# Side-chain replacements in a minibinder against ankyrin repeat domain-containing protein 22

The target is human ankyrin repeat domain-containing protein 22.

Target sequence: MGILYSEPICQAAYQNDFGQVWRWVKEDSSYANVQDGFNGDTPLICACRRGHVRIVSFLLRRNANVNLKNQKERTCLHYAVKKKFTFIDYLLIILLMPVLLIGYFLMVSKTKQNEALVRMLLDAGVEVNATDCYGCTALHYACEMKNQSLIPLLLEARADPTIKNKHGESSLDIARRLKFSQIELMLRKAL

Starting binder sequence: SSEEAMRKVRERLEIALEILRAEERQIERDEKYVEQELAEARASGASPQRIRKVERGLQLIRVNLADIREIREMLEKYLRDN

Predicted starting complex, target first:
Amino acid sequence: MGILYSEPICQAAYQNDFGQVWRWVKEDSSYANVQDGFNGDTPLICACRRGHVRIVSFLLRRNANVNLKNQKERTCLHYAVKKKFTFIDYLLIILLMPVLLIGYFLMVSKTKQNEALVRMLLDAGVEVNATDCYGCTALHYACEMKNQSLIPLLLEARADPTIKNKHGESSLDIARRLKFSQIELMLRKAL
Amino acid sequence: SSEEAMRKVRERLEIALEILRAEERQIERDEKYVEQELAEARASGASPQRIRKVERGLQLIRVNLADIREIREMLEKYLRDN
């Protein structure tokens, strides 16, 4: 789904235009923390929505505030965990199906990039237990999406699997409801 | 037919190759910006901590570039051999 932004740096971050993001921040470092007029996204949130790891790394080096929330009260971590493969990622996977080994290497590479992105946010001091307007933490979304690779990273950073969202469900409750037994075990061990 | 099916597979793989080449070129452009960032940090006498952060960012790009290049090279070899 494409999002239109009013702030040029947010649009550039969303579209993976590293050079434009670099130029805006070099011109005025305060642009690293602007919040878009349409939805409150920061450039860091925009880059995290699409998994643009190189832009995320740059913005973090420029001390972008990882804890700013958009209008849904979401931080960049919520979006980094909610991220799905882009249309281009799916297209490449489909096109490479006749050569499954190559497609597999691409999937492994994309998974490693997503893990690196989340690690960078956690190392930069993002509030791991921040809740959005639905009361959901990043761990809630990781469980809902069955993202087994990200859950250990969040738990190492002290994500709390017992925080209940506005529907009364914790991350542990979600894993039980969806019958994700391995995720449930990971969450129980962290208690 | 079998020949038509193989031709369609080859056409789809050529599209994938073009997409991978475009991604590779974009990563190479991004690398140049971060190399400039590192050069500027060194020239301005930035702290060792600042320089190390930029070096880690450049290493991230170089790992990403190496991965994409490997995938592109595997696909190119497949297309030459088939």
């Amino acid at each position: 789904m494409g999002i239109l932004y009013s702030e040029p740096i947010c649009q550039a971050a969303y579209q993976n235009d590293f050079g434009q993001v670099w130029r805006w921040v070099k011109e005025d470092s305060s642009y690293a923390n602007v919040q878009d007029g349409f939805n409150g996204d920061t450039p860091l949130i925009c880059a995290c929505r699409r998994g643009h790891v190189r832009i995320v790394s740059f913005l973090l080096r420029r001390n972008a505030n990882v804890n700013l929330k958009n209008q849904k009260e979401r931080t960049c971590l919520h979006y980094a965990v909610k991220k799905k493969f882009t249309f281009i990622d799916y297209l490449l996977i489909i096109l490479l199906m006749p050569v499954l080994l190559i497609g597999y290497f691409l999937m492994v590479s994309k998974t490693k990039q997503n893990e690196a992105l989340v690690r960078m946010l956690l190392d930069a001091g993002v509030e791991v237990n921040a809740t959005d307007c639905y009361g959901c933490t990043a761990l809630h979304y990781a469980c809902e999406m069955k993202n087994q690779s990200l859950i250990p990273l969040l738990l190492e950073a002290r994500a709390d699997p017992t925080i209940k969202n506005k529907h009364g469900e914790s991350s542990l409750d979600i894993a039980r409801r969806l019958k994700f037994s391995q995720i449930e075990l990971m969450l129980r061990k962290a208690l | 037919s079998s020949e038509e099916a193989m031709r369609k597979v080859r056409e789809r793989l050529e599209i994938a190759l073009e997409i991978l080449r475009a991604e590779e070129r974009q990563i190479e452009r991004d690398e140049k910006y971060v190399e400039q960032e590192l050069a500027e940090a060194r020239a301005s006498g930035a702290s060792p901590q600042r320089i190390r952060k930029v070096e880690r960012g450049l290493q991230l790009i170089r790992v990403n570039l190496a991965d994409i290049r490997e995938i592109r090279e595997m696909l190119e070899k497949y297309l030459r051999d088939n």

All structures and effects on binding described here come from computation rather than experiment.

## Step 1: V54W and L60P

The binder's second helix receives V54W and L60P, and predicted affinity falls. V54 only grazes target R61, whereas tryptophan lies against target F58, R61 and R62. Proline, however, gives up the hydrophobic contacts of L60 with target V53 and M120. It also lacks the backbone amide hydrogen that a helix uses for hydrogen bonding, which makes it the likelier cause, although the pair cannot be separated here. The starting design remains the parent sequence, on which the next step is made.

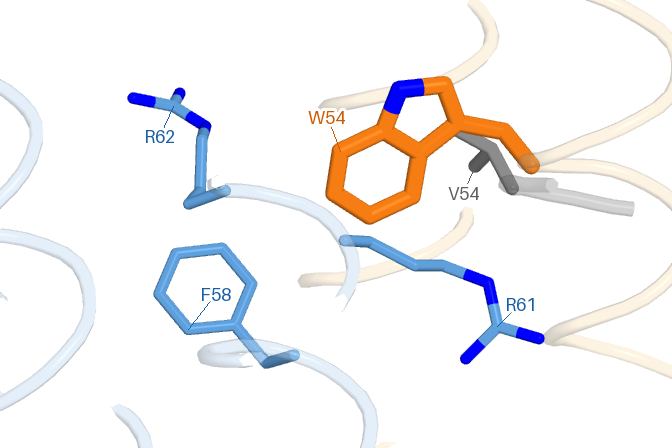
V54W beside target F58, R61 and R62, with the old side chain in gray, the new one in orange and target residues in blue. These views use one predicted model apiece and draw its polar contacts as dashes; the discussion ignores those that don't recur across predictions.

## Step 2: Y33F and L60M

Together, Y33F in the first helix and L60M in the second are predicted to destabilize the complex. Phenylalanine keeps the ring contacts with target F18, G19 and W22, but without the hydroxyl it touches target R23 instead of hydrogen bonding to it. Methionine retains target V53 and M120 and also reaches R54 and S57. The missing hydrogen bond or the cost of ordering a flexible methionine could be responsible, and neither replacement is kept.

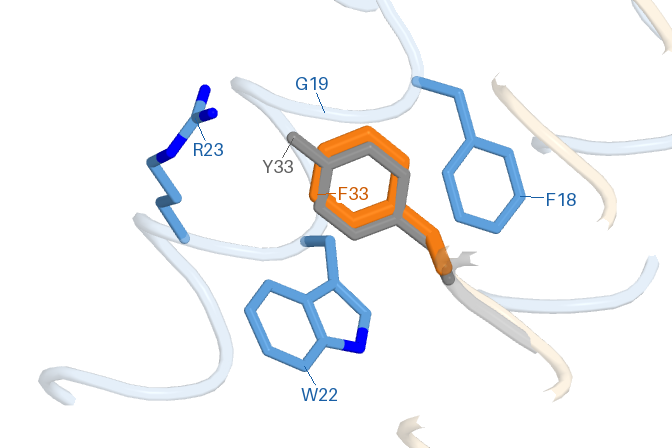
Y33F with target F18, G19, W22 and R23.

## Step 3: L60H

The predicted effect of L60H is negative. Leucine rests against target V53 and M120, while histidine finds no lasting partner. This single replacement suggests that the nonpolar patch suits leucine better than a polar ring, in keeping with the result for the pair containing proline. L60 stays.

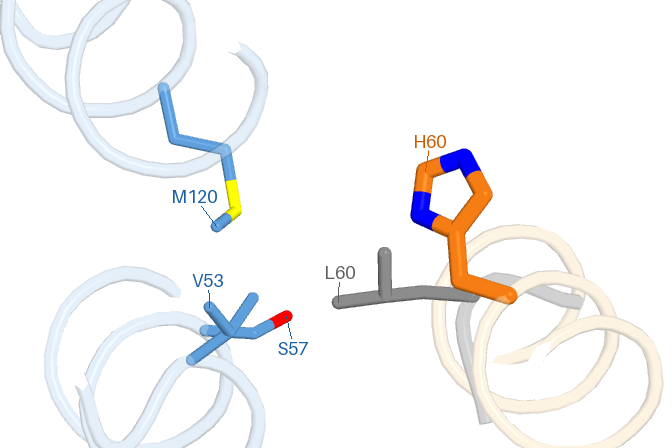
L60H with target V53, S57 and M120.

## Step 4: E37F and N64S

With E37F and N64S, predicted affinity falls sharply. In the parent sequence, E37 on the first helix touches target F58 and forms salt bridges with R61 and R62, while N64 on the second hydrogen bonds to target R54. The variant cannot be placed reliably on the target, so its contacts are unknown. Removing a carboxylate from beside the arginines is a plausible cause, though the shorter serine may contribute. Both replacements are discarded.

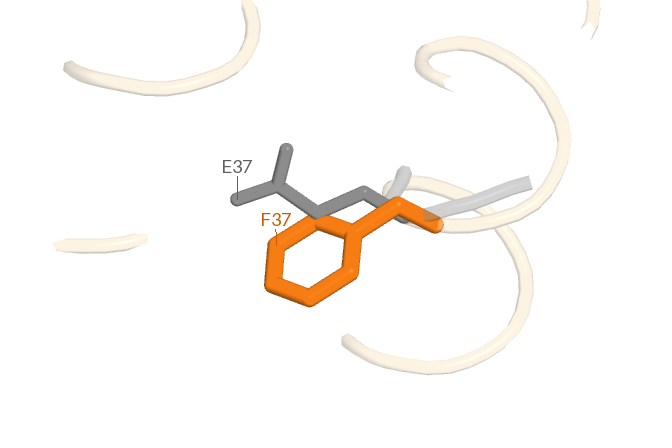
E37F with the old binder laid onto the new pose and no target residue close enough to draw.

## Step 5: L75I

Late in the second helix, L75I leaves predicted affinity about the same. Both isomers contact target L96 and I102, so this hydrophobic site appears to tolerate a change in branching. Some contacts shift elsewhere without a clear net effect, and the parent sequence keeps leucine.

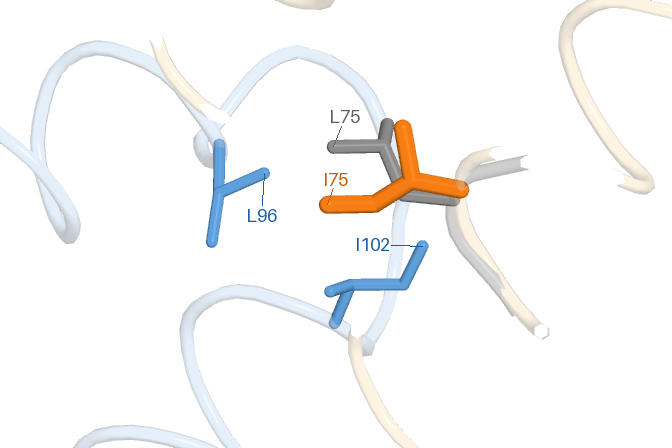
L75I with target L96 and I102.

## Step 6: R56A

R56A, in the second helix, is predicted to stabilize the complex. Neither side chain makes a sustained contact with the target, so direct contacts do not explain the gain. Alanine may favor the helix, or less positive charge may suit an arginine-rich target surface.

Elsewhere, binder Y78 gains target L100, while binder V9, L13 and I15 lose target P98, L96 and L95, respectively. The same losses occur in steps 1 and 3, so they are unlikely to explain those setbacks alone. R56A enters the parent sequence.

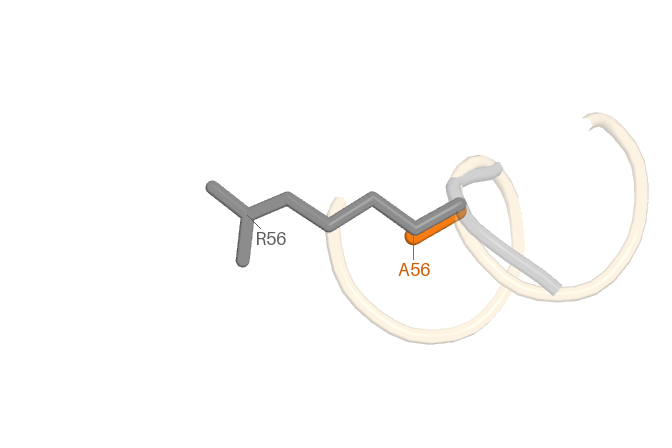
R56A, with no target residue near enough to be shown.

## Step 7: A16I

A16I, in the first helix, is expected to hurt binding severely. Alanine lightly brushes target L92, L95 and L96 in the parent sequence, and isoleucine engages them more fully. Yet binder R12 loses target L95, binder I19 loses target L92, and the salt bridge from binder E23 to target K110 disappears. The bulkier side chain probably props the helix away from the surface, gaining contact at its neighbors' expense. Alanine is retained.

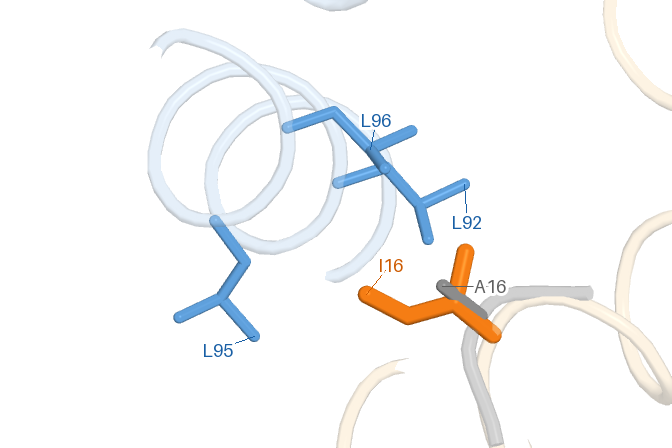
A16I with target L92, L95 and L96.

## Step 8: V34W and L75M

Combining V34W and L75M has a strongly negative predicted effect. In the parent sequence, V34 on the first helix meets target F18, and L75 meets target L96 and I102. No dependable bound arrangement emerges for the variant. Tryptophan may be too large for the space beside F18, but tolerance of isoleucine at binder position 75 does not show that methionine is harmless. The pair is dropped.

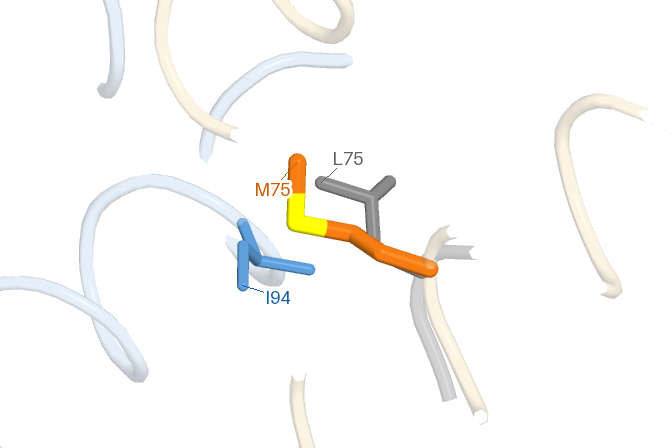
L75M with target I94, the old binder laid onto the new pose.

## Step 9: Q26A and I27W

Predicted affinity falls when the first helix takes Q26A and I27W. Alanine loses the faint contact of Q26 with target N16. Tryptophan keeps the contact of I27 with target R54 and adds V53 and Q113, while binder Q36 separates from target W22. The contacts offer no clear explanation, though a large ring could disturb the polar interactions around R54. The parent sequence is unchanged.

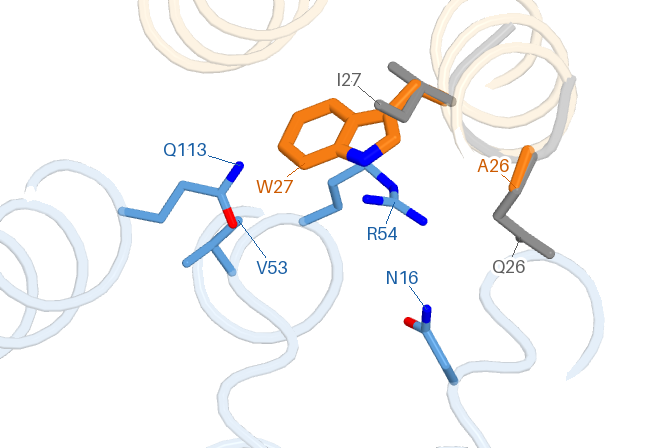
I27W and Q26A with target N16, V53, R54 and Q113.

## Step 10: M6A

The predicted effect of M6A is neutral. This position, early in the first helix, has no persistent target contact with either side chain. Trimming a residue outside the interface to alanine is evidently no general route to improvement, and M6 stays.

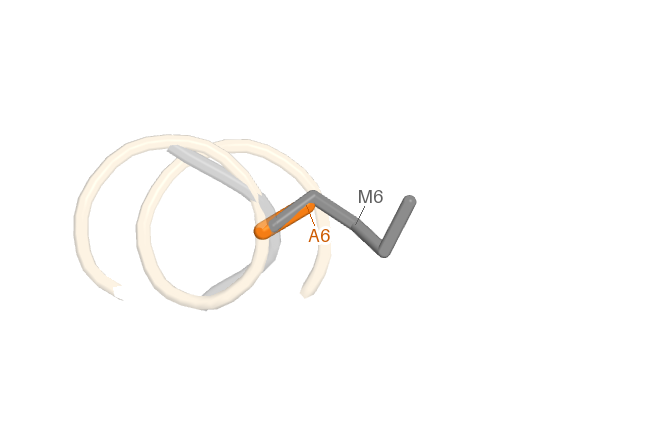
M6A, with no target residue within drawing distance.

## Step 11: K32G and R50Y

With K32G in the first helix and R50Y in the second, predicted affinity rises. R50 hydrogen bonds to the backbone of target R61 but holds its positive charge near R61 and R62. The uncharged tyrosine lies along these arginines and hydrogen bonds to R62. Binder position 32 has no steady partner before or after, although it too loses a positive charge. Reduced repulsion is a reasonable inference, but this step cannot assign the gain to either replacement. Both join the parent sequence.

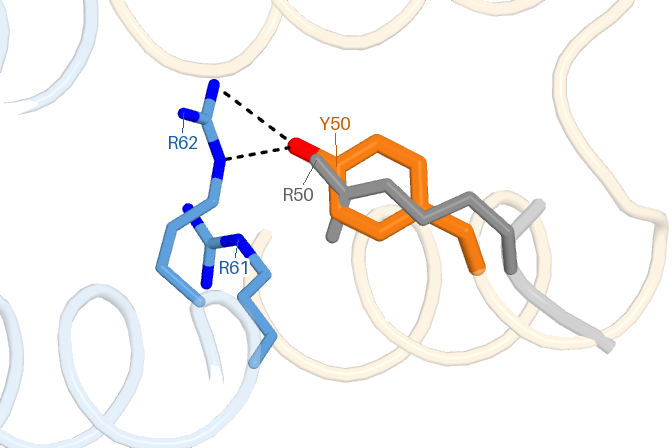
R50Y with target R61 and R62.

## Step 12: Y50Q

Y50Q is expected neither to help nor to hurt appreciably. Glutamine only skims target R61, giving up tyrosine's closer packing and its hydrogen bond to target R62. Those interactions therefore seem to be worth little. Tyrosine remains in the parent sequence.

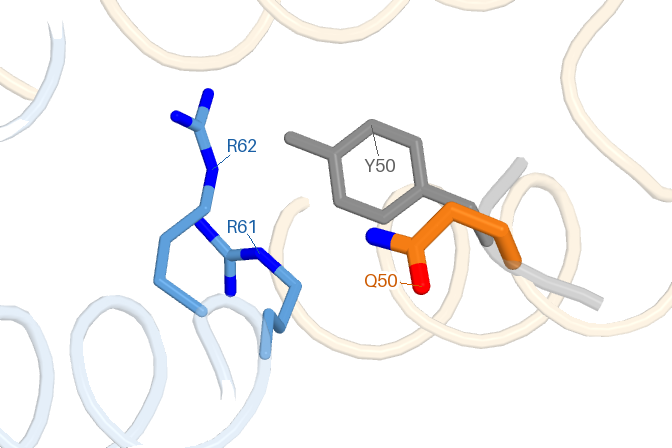
Y50Q with target R61 and R62.

## Step 13: N64M

Predicted affinity rises slightly with N64M, midway along the second helix. Asparagine's hydrogen bond to target R54 gives way to packing against target R54 and Q113. Nearby, binder L60 gains target V53 and loses M120. Arginine and glutamine carry nonpolar methylene groups beneath their polar tips, and covering these may just outweigh the lost hydrogen bond. N64M is carried forward.

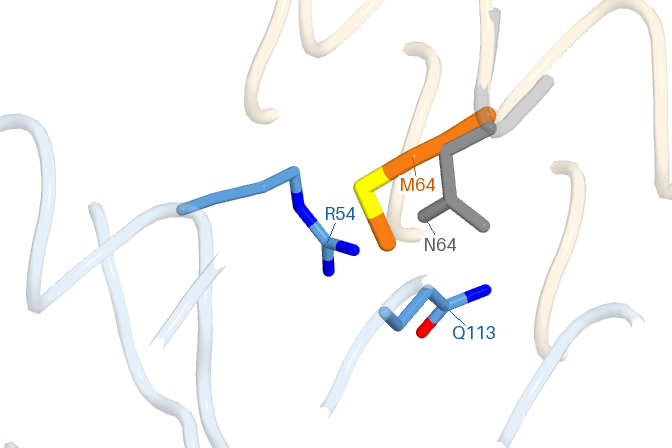
N64M with target R54 and Q113.

## Step 14: Y50R

Y50R restores the original residue, and predicted affinity holds roughly steady. Arginine trades tyrosine's contacts for a hydrogen bond to the backbone of target R61, again placing like charge near R61 and R62. This weakens the case for local repulsion in step 11 and points toward K32G, although that replacement is never tested alone and the parent sequence now also contains M64. Y50 is retained.

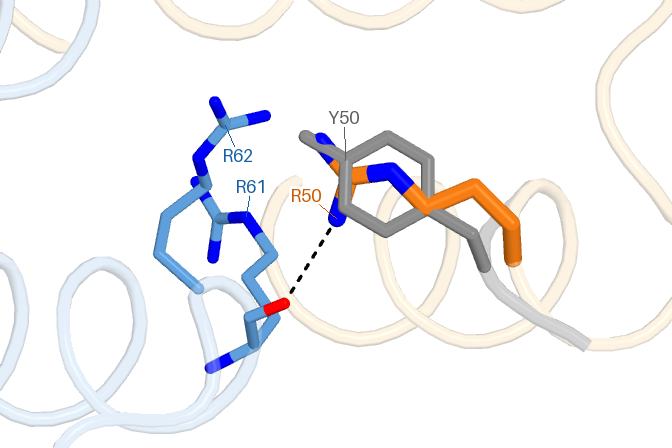
Y50R with target R61 and R62.

## Step 15: D30E and E37W

D30E and E37W, both in the first helix, are predicted to destabilize the complex greatly. In the parent sequence, D30 touches target F18 and forms a salt bridge with R54, while E37 pairs with target R61 and R62. The variant's position on the target is too uncertain to assign contacts. As in step 4, an aromatic residue displaces E37, which suggests that its charge matters. Lengthening D30 may also misplace a carboxylate. Neither replacement is adopted.

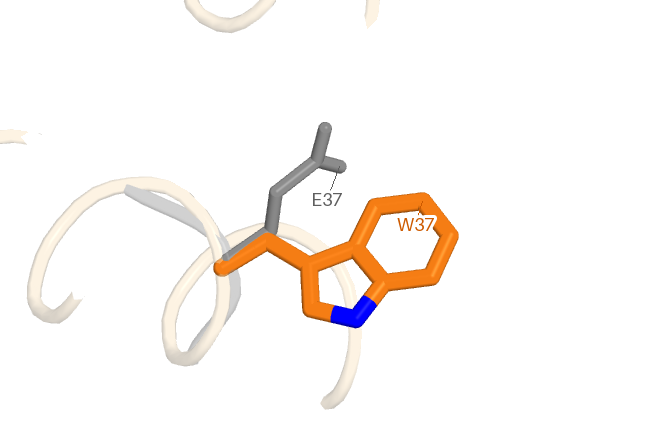
E37W with the old binder laid onto the new pose and no target residue near enough to draw.

## The final design: K32G, R50Y, R56A and N64M

The best design carries K32G, R50Y, R56A and N64M. Its predicted binding is far better than that of the starting design, and its interface is modelled with confidence.

Final binder sequence: SSEEAMRKVRERLEIALEILRAEERQIERDEGYVEQELAEARASGASPQYIRKVEAGLQLIRVMLADIREIREMLEKYLRDN

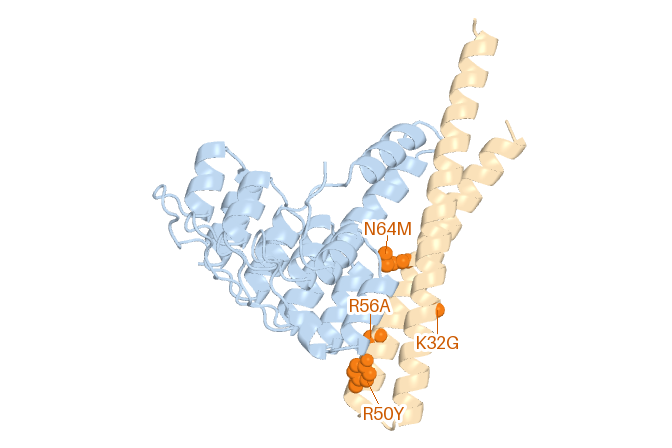
The whole final complex, with the target in pale blue, the binder in pale orange and side chains that differ from the start as orange spheres.

## What this target wants from a binder

The predictions favor acidic side chains facing the target's basic ones: binder E23 with target K110, D30 with R54, E37 with R61 and R62, and E40 with K26. Beside them, binder Y33 and V34 cover target F18, and the tyrosine also reaches target W22 and hydrogen bonds to R23.

Nonpolar residues carry much of the remaining modelled interface. The favored binder has a small alanine at position 16, leucine at 60 against target V53, and leucine or isoleucine at 75 against target L96 and I102. Methionine has a slight edge over asparagine at 64, while position 50 accepts tyrosine, glutamine or arginine. The clearest predicted gains accompany the removal of positive side chains, including ones outside the interface, although charge is only an inferred cause.

The predictions argue against isoleucine's bulk at binder position 16 and histidine at 60. Less certainly, because the evidence comes from paired replacements, they also disfavor aromatic residues at 37, tryptophan at 27 or 34, proline at 60 and loss of the Y33 hydroxyl.